Reading mutations in a nanobody against a Weissella DUF1617 protein

The target is a DUF1617 family protein from Weissella: MKLKNYQIYMIGNYLQSLTLPAQVSRAKSKLIAKMNDVLRDQHDDEQELLNQFNATKTDQGWDFGTVENKQAYEVELDKLKSEIVVISISEYPTLEQALKDYFKTYDGDIAPEYADVFDAFYDALEIEENEEN

The starting nanobody, numbered sequentially along its chain: QLQLQESGPGLVKPSETLSLTCTVSGGSISNFGYTWSWIRQPPGKGLEWIGHIFVTVYTDYNPSLENRVTISVDTSKNQFSLKLSSVTAADTAVYYCARGPATRLLERTYDYRGQGTLVTVSS

Predicted complex (target, then binder):
């Protein structure tokens, strides 16, 4: 799956909200574990970026000393947020297929707050059509 | 209907460890996409962020407190806890636990907060 960095936590939150068949639930658990690794890497990258810009932690966020330094940091942060990450459970081919099959014909209600996230997740799954759908 | 409830002693002696627990009901502390925070408000001052945890992913602390603070989780009890060591009168405050979206480090927003508990540091 190819996703943008800023989508990972909302997709994971959506998936945890679902009641799923056993195989699909196992596939979700493998996927969440991969997402946790990505989020840890994002956190470490953000910390390194803050250090590179000499940011000082405060009660309300971070102090960059100057507006120019903060703006330069924000440019690099936007690049980090927009990076494509690859998340795969292809080492579990039966679970991956169960996940794709489940969502291919998914007709459950989508809460409005998850509509965009569902579309991103659905497209990222690269679902293939079968006549047996 | 998520609810957060602080518990712990209201009085702590100087040099001892302040220990508070937040019990979460109506939702799981392990839900993906959230941070669980401790914040405080000293008398006559604004809110001060103490730290937060994204369960199994990372923990961050206020640099002014990080040498004295530990945030921990007990998923079996659906609780997270604060320990603040070597307290002084400056640590007297109302302490709150809170939930917010697990976003980038710059965002400290909360969608649910406990009622707060007063902790007084006095001999």
């Amino acid at each position: 799956m190819k996703l943008k960095n800023y989508q990972i936590y909302m997709i994971g939150n959506y998936l945890q909200s679902l009641t799923l068949p056993a195989q699909v639930s196992r596939a979700k658990s493998k996927l969440i574990a991969k997402m946790n690794d990505v989020l840890r890497d994002q956190h470490d990258d953000e910390q390194e970026l803050l250090n590179q810009f000499n940011a000082t932690k405060t009660d309300q966020g971070w102090d960059f000393g100057t507006v120019e330094n903060k703006q330069a940091y924000e440019v690099e942060l936007d690049k980090l947020k927009s990076e494509i990450v690859v998340i795969s459970i292809s080492e579990y081919p039966t679970l991956e297929q169960a996940l794709k099959d489940y969502f291919k014909t998914y007709d459950g209600d989508i809460a409005p707050e998850y509509a965009d996230v569902f579309d991103a997740f659905y497209d990222a799954l690269e679902i293939e059509e079968n006549e047996e759908n | 209907q998520l609810q957060l409830q602080e518990s712990g002693p209201g009085l702590v002696k100087p040099s001892e460890t302040l220990s508070l627990t937040c019990t979460v009901s109506g939702g799981s502390i392990s839900n993906f996409g959230y941070t669980w925070s401790w914040i405080r408000q000293p008398p006559g001052k604004g809110l001060e962020w103490i730290g937060h945890i994204f369960v199994t992913v990372y923990t961050d602390y206020n640099p002014s407190l990080e040498n004295r603070v530990t945030i921990s989780v007990d998923t079996s009890k659906n609780q997270f806890s604060l320990k603040l060591s070597s307290v002084t009168a400056a640590d007297t405050a109302v302490y709150y636990c809170a939930r917010g979206p697990a976003t980038r480090l710059l965002e400290r927003t909360y969608d649910y907060r406990g009622q707060g508990t007063l902790v007084t540091v006095s001999s």

All structures and outcomes here are computed rather than measured, and real binding may differ.

Q: How does S30K, in CDR1, stack up against the starting design, our first reference?

A: Behind it in predicted binding. Ser30 only grazes target Gln16, and with lysine the binder cannot be placed reliably. So faint a contact does not explain the loss.

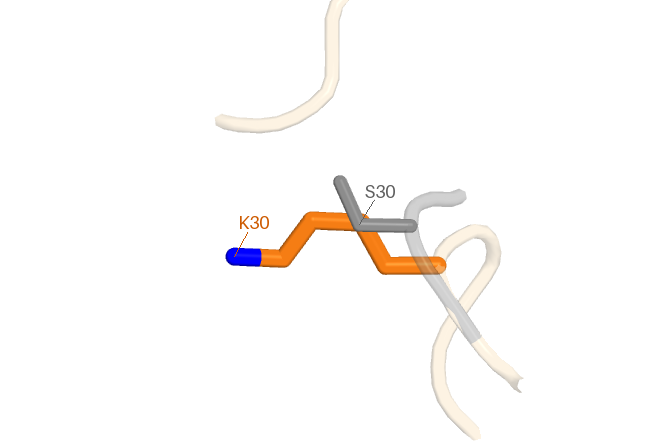
S30K, with no target residue near enough to draw; close-ups show old side chains in gray, new ones in orange and target residues in blue. Dashes in these pictures mark polar contacts in a single prediction; the text follows the consensus of the predictions, so the two can differ.

Q: True or false: D60F, in CDR2, weakens predicted binding.

A: True. Asp60 hydrogen-bonds to target His43, and the mutant has no dependable pose. Phenylalanine's bulky, nonpolar ring cannot make that bond, a plausible cause.

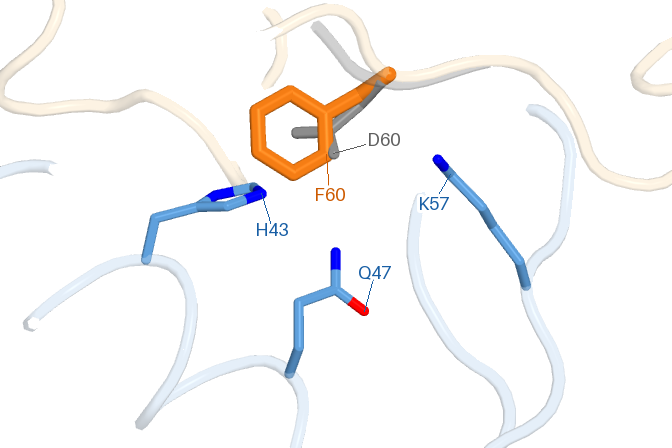
D60F overlaid on the reference pose, with target His43, Gln47 and Lys57.

Q: What is the expected effect of D60N+L105R on binding?

A: Negative. Besides neutralizing Asp60, this puts a charge at Leu105 in CDR3, which nestles against target His43, Glu46, Gln47 and Leu50. The new pose is uncertain, and either mutation could be responsible.

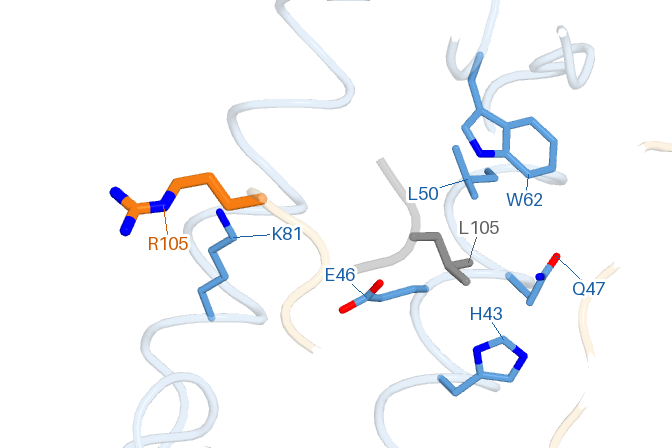
L105R overlaid on the reference pose, near target His43, Glu46, Gln47 and Leu50.

Q: How does Y34S, in CDR1, compare with the reference?

A: Roughly level in predicted binding, so the reference stays. Tyr34 leans on target Asn13, while serine makes no lasting contact. That interaction appears dispensable.

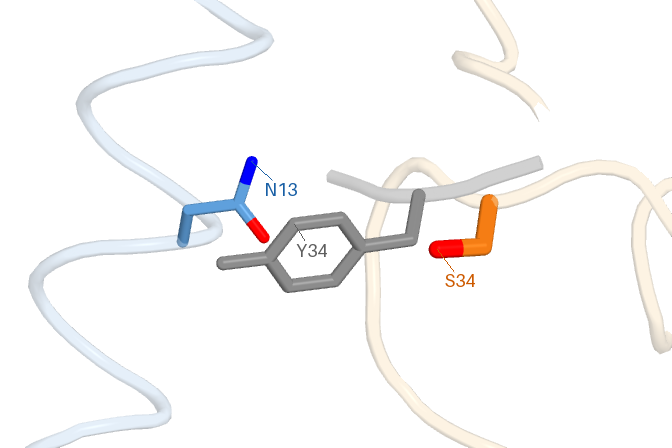
Y34S beside target Asn13.

Q: True or false: T56G, in CDR2, makes a weaker binder in the model.

A: False, it is predicted to be stronger and becomes the reference. Glycine gives up threonine's hydrogen bond to target Asn36 but keeps the backbone bond to target Arg40. Binder Arg104 gains hydrogen bonds to the target's His43 and Leu39 backbone. Glycine's flexibility may let the binder settle differently.

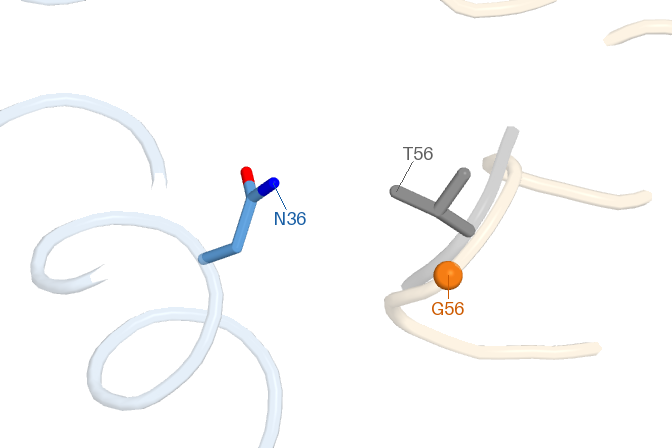
T56G beside target Asn36.

Q: What is the effect of V57E+Y58L, both in CDR2, on predicted binding?

A: Strongly negative. Val57 rests against target Asn36, Leu39 and Arg40, and Tyr58 against His43 of the same target helix. No trustworthy pose emerges, and this pair alone cannot tell us which mutation matters.

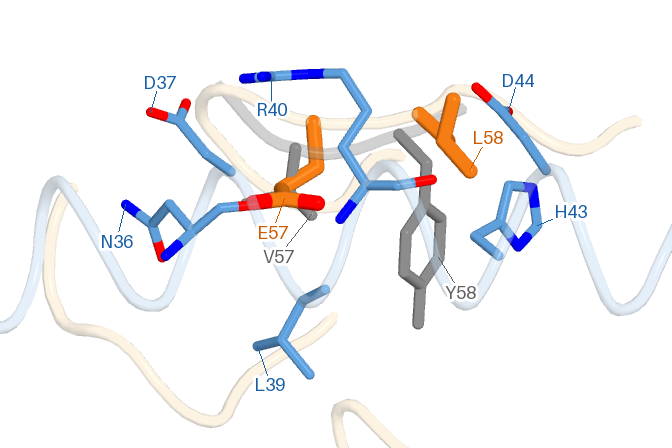
V57E+Y58L overlaid on the reference pose, near target Asn36, Leu39, Arg40 and His43.

Q: Where does Y58T stand against the reference?

A: Far behind in predicted binding, with its placement unresolved. Short, branched threonine probably cannot cover target His43 as the tyrosine ring does.

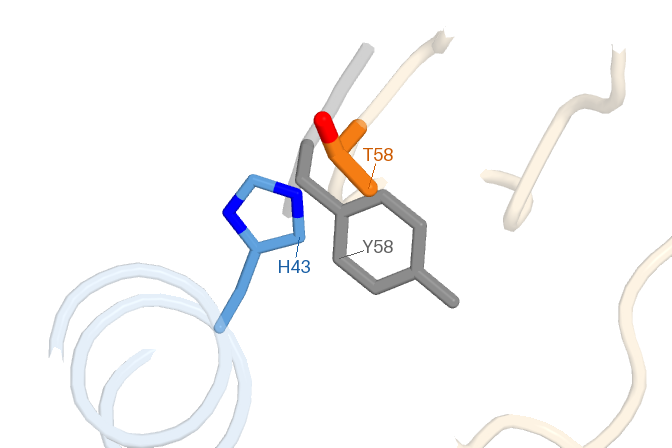
Y58T beside target His43.

Q: True or false: V57E alone lowers predicted affinity.

A: True, and greatly, so it needs no help from Y58L to do harm. The model settles on no clear pose. Putting a charge where valine meets target Leu39 is probably costly, even with target Arg40 nearby.

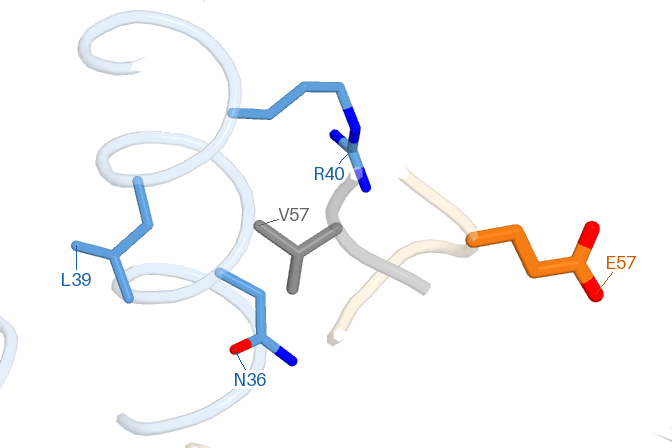
V57E overlaid on the reference pose, with target Asn36, Leu39 and Arg40.

Q: What is the expected effect of V57T on binding?

A: Strongly negative, again without a reliable pose. Threonine has nearly valine's shape but swaps a methyl for a hydroxyl, suggesting that the spot beside target Leu39 needs a nonpolar partner.

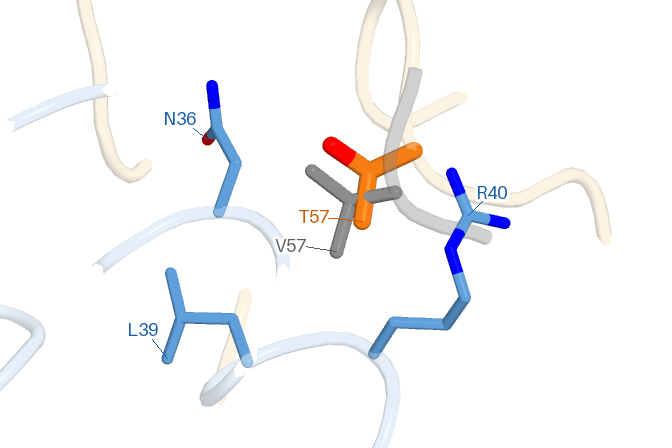
V57T with target Asn36, Leu39 and Arg40.

Q: How does L106A, in CDR3, stack up against the reference?

A: Far ahead in predicted binding, and it joins T56G in the reference. Leu106 has no persistent contact in the T56G design, whereas alanine tucks against target Trp62. Binder Phe32 and Leu47 gain backbone hydrogen bonds to target Asn13 and Gln60 respectively, although binder Arg104 loses its recently gained ones. A small side chain may let the loop sit more snugly.

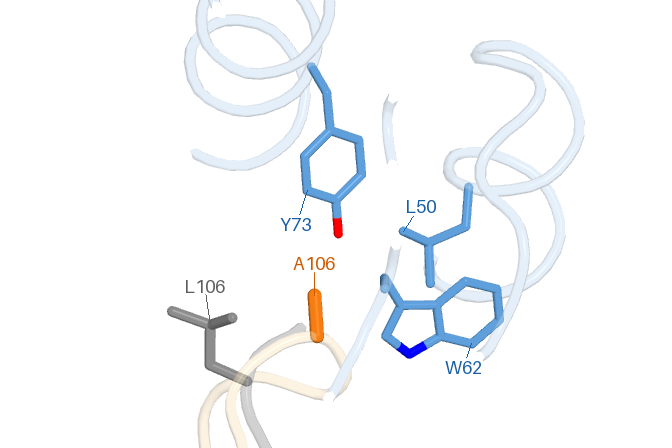
L106A, with the old binder overlaid on the new pose, near target Leu50, Trp62 and Tyr73.

Q: True or false: D60E weakens modelled binding.

A: True, by a wide margin. Asp60 now hydrogen-bonds to target His43 and Gln47, while the mutant cannot be positioned with confidence. Glutamate keeps the charge but is longer, so reach seems to matter here.

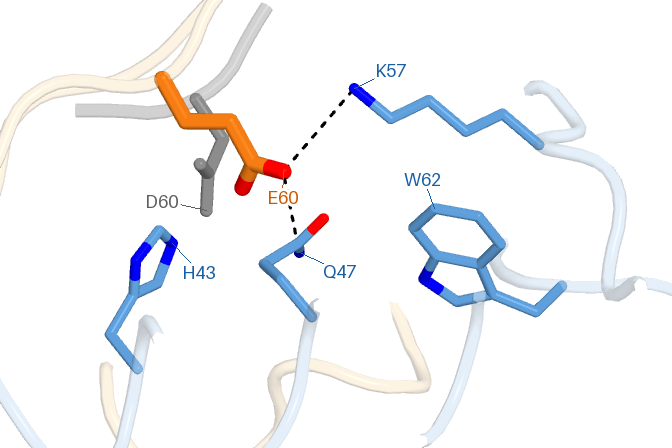
D60E with target His43, Gln47, Lys57 and Trp62.

Q: How does L105F affect predicted binding?

A: Negatively. Phenylalanine touches target Leu77 but gives up leucine's fit against target His43, Glu46, Gln47 and Leu50, along with the backbone hydrogen bond to Glu46. Both side chains are hydrophobic, so shape is the likely issue.

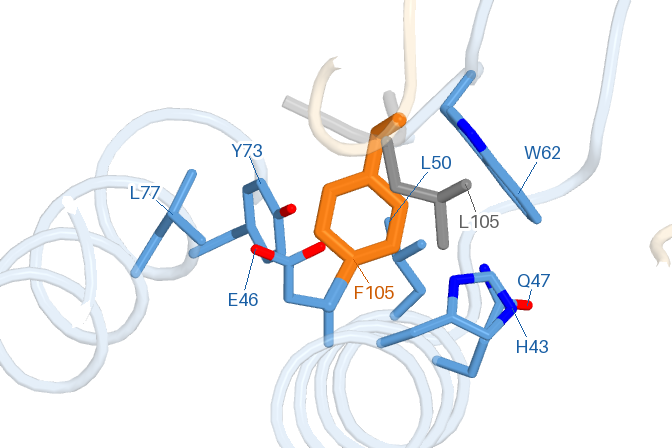
L105F among target His43, Glu46, Gln47, Leu50 and Leu77.

Q: How does S30R+D60A compare with the reference?

A: Far behind in expected binding, with no clear pose. Alanine cannot make Asp60's hydrogen bonds to target His43 and Gln47, and arginine adds bulk and charge near target Gln16. Other mutations at each position hurt on their own, so both may contribute.

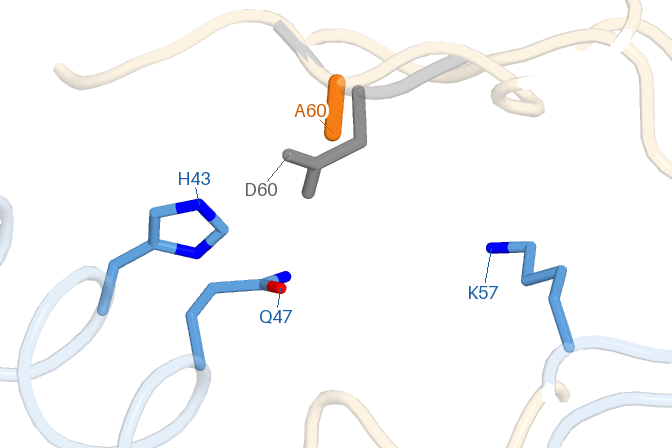
D60A with target His43, Gln47 and Lys57.

Q: True or false: F32N+R108Q, in CDR1 and CDR3, weakens predicted binding.

A: True, severely. Phe32 fills a patch between target helices that includes Ile8, Tyr9, Gly12, Ile32, Met35 and Leu39, and asparagine only skims it. Gln108 keeps arginine's contact with target Gly61 and removes a like charge near target Lys57. Losing the ring seems the likelier cause, though the pair cannot prove it.

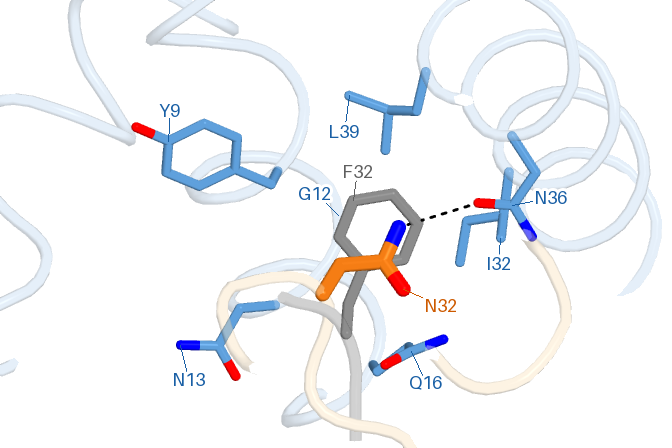
F32N among target Tyr9, Gly12, Asn13, Gln16, Ile32 and Leu39.

Q: What is the effect of F32T on modelled binding?

A: Strongly negative. Threonine still meets target Tyr9 and Gly12 and keeps a backbone hydrogen bond to target Asn13, but no longer reaches target Ile32, Met35 or Leu39. This mutant isolates position 32 and suggests that the patch needs a large hydrophobic group.

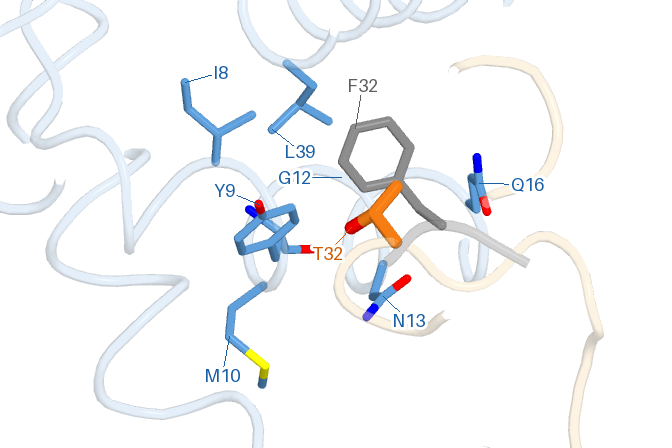
F32T among target Ile8, Tyr9, Gly12, Asn13, Gln16 and Leu39.

Q: Where does F54Q+P101D, in CDR2 and CDR3, stand against the reference?

A: Ahead in predicted binding, and both mutations are carried forward. Phe54 lies against target Tyr9 and Leu39, which glutamine merely brushes, and position 101 makes no stable contact before or after. Elsewhere, binder Trp49 gains packing and a backbone hydrogen bond with target Asp59, binder Asp60 forms a salt bridge with target Lys57, and binder Glu48 no longer crowds the like-charged Asp59. The benefit may be indirect, and neither mutation can be credited alone.

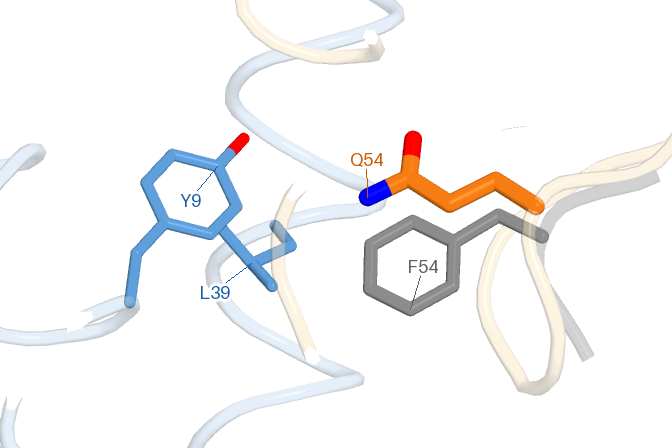
F54Q with target Tyr9 and Leu39.

Q: True or false: V57W+Y61N, both in CDR2, lowers expected affinity.

A: True, sharply. Tryptophan loses valine's contacts with target Leu39 and Arg40, including the backbone hydrogen bond, while position 61 only grazes target Lys57 either way. Tryptophan may be too large, but Y61N is not tested separately.

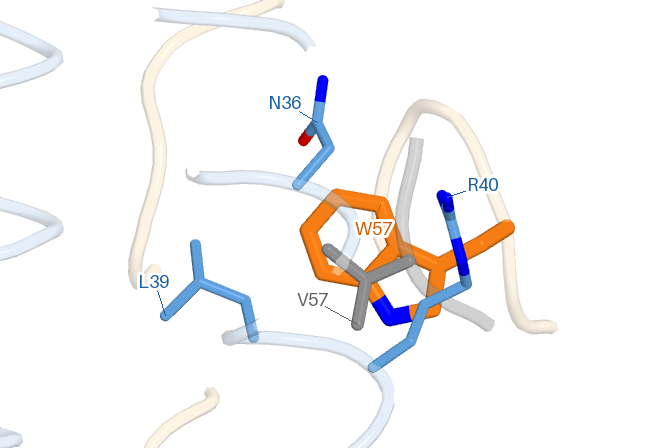
V57W with target Asn36, Leu39 and Arg40.

Q: What is the predicted effect of Y58K on binding?

A: Negative. Lysine keeps contact with target His43 and adds a salt bridge to target Asp44. However, binder Asp60 loses its bridge to target Lys57, and binder Arg108 comes close to that same positive residue. The new charge pair apparently does not repay these shifts and the loss of the ring.

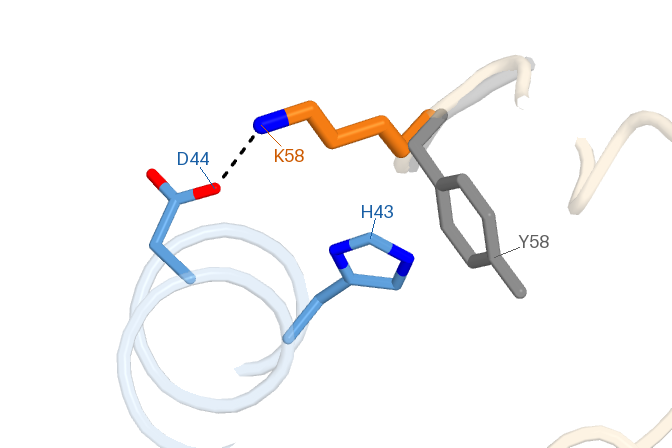
Y58K with target His43 and Asp44.

The best design overall carries F54Q+T56G+P101D+L106A. It has a confidently modelled interface and is predicted to bind far better than the start.

Its sequence: QLQLQESGPGLVKPSETLSLTCTVSGGSISNFGYTWSWIRQPPGKGLEWIGHIQVGVYTDYNPSLENRVTISVDTSKNQFSLKLSSVTAADTAVYYCARGDATRLAERTYDYRGQGTLVTVSS

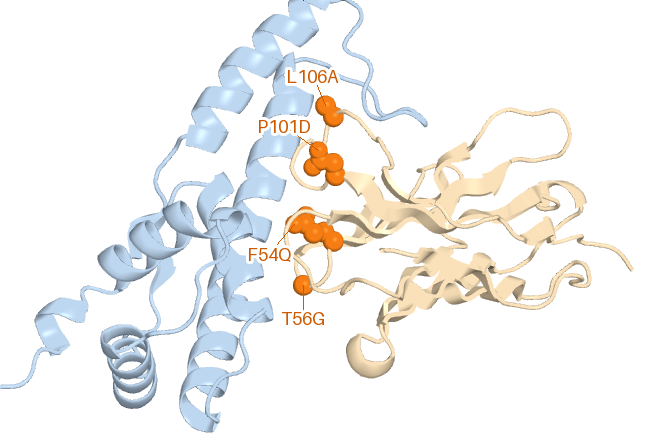
The whole final complex, with the target pale blue, the binder pale orange and side chains that differ from the start as orange spheres.

For this target, the predictions favor well-fitted side chains along its helices. The binder does best with a large aromatic Phe32 against target Tyr9, Ile32, Met35 and Leu39, a compact nonpolar Val57 beside target Leu39 and Arg40, the ring of Tyr58 on target His43, and an aliphatic Leu105 along target His43 to Leu50.

They also favor a short acid at binder position 60, finally paired with target Lys57, and small residues at 56 and 106. Binder Gly56 keeps a backbone hydrogen bond to target Arg40, while binder Ala106 bonds backbone to backbone with target Trp62 and fits against target Phe64 and Tyr73. Binder Gln54 and Asp101 are supported only as a pair. The predictions argue against small polar residues at binder position 32, polarity and probably bulk at 57, threonine or lysine at 58, larger residues at 60, phenylalanine at 105 and lysine at 30.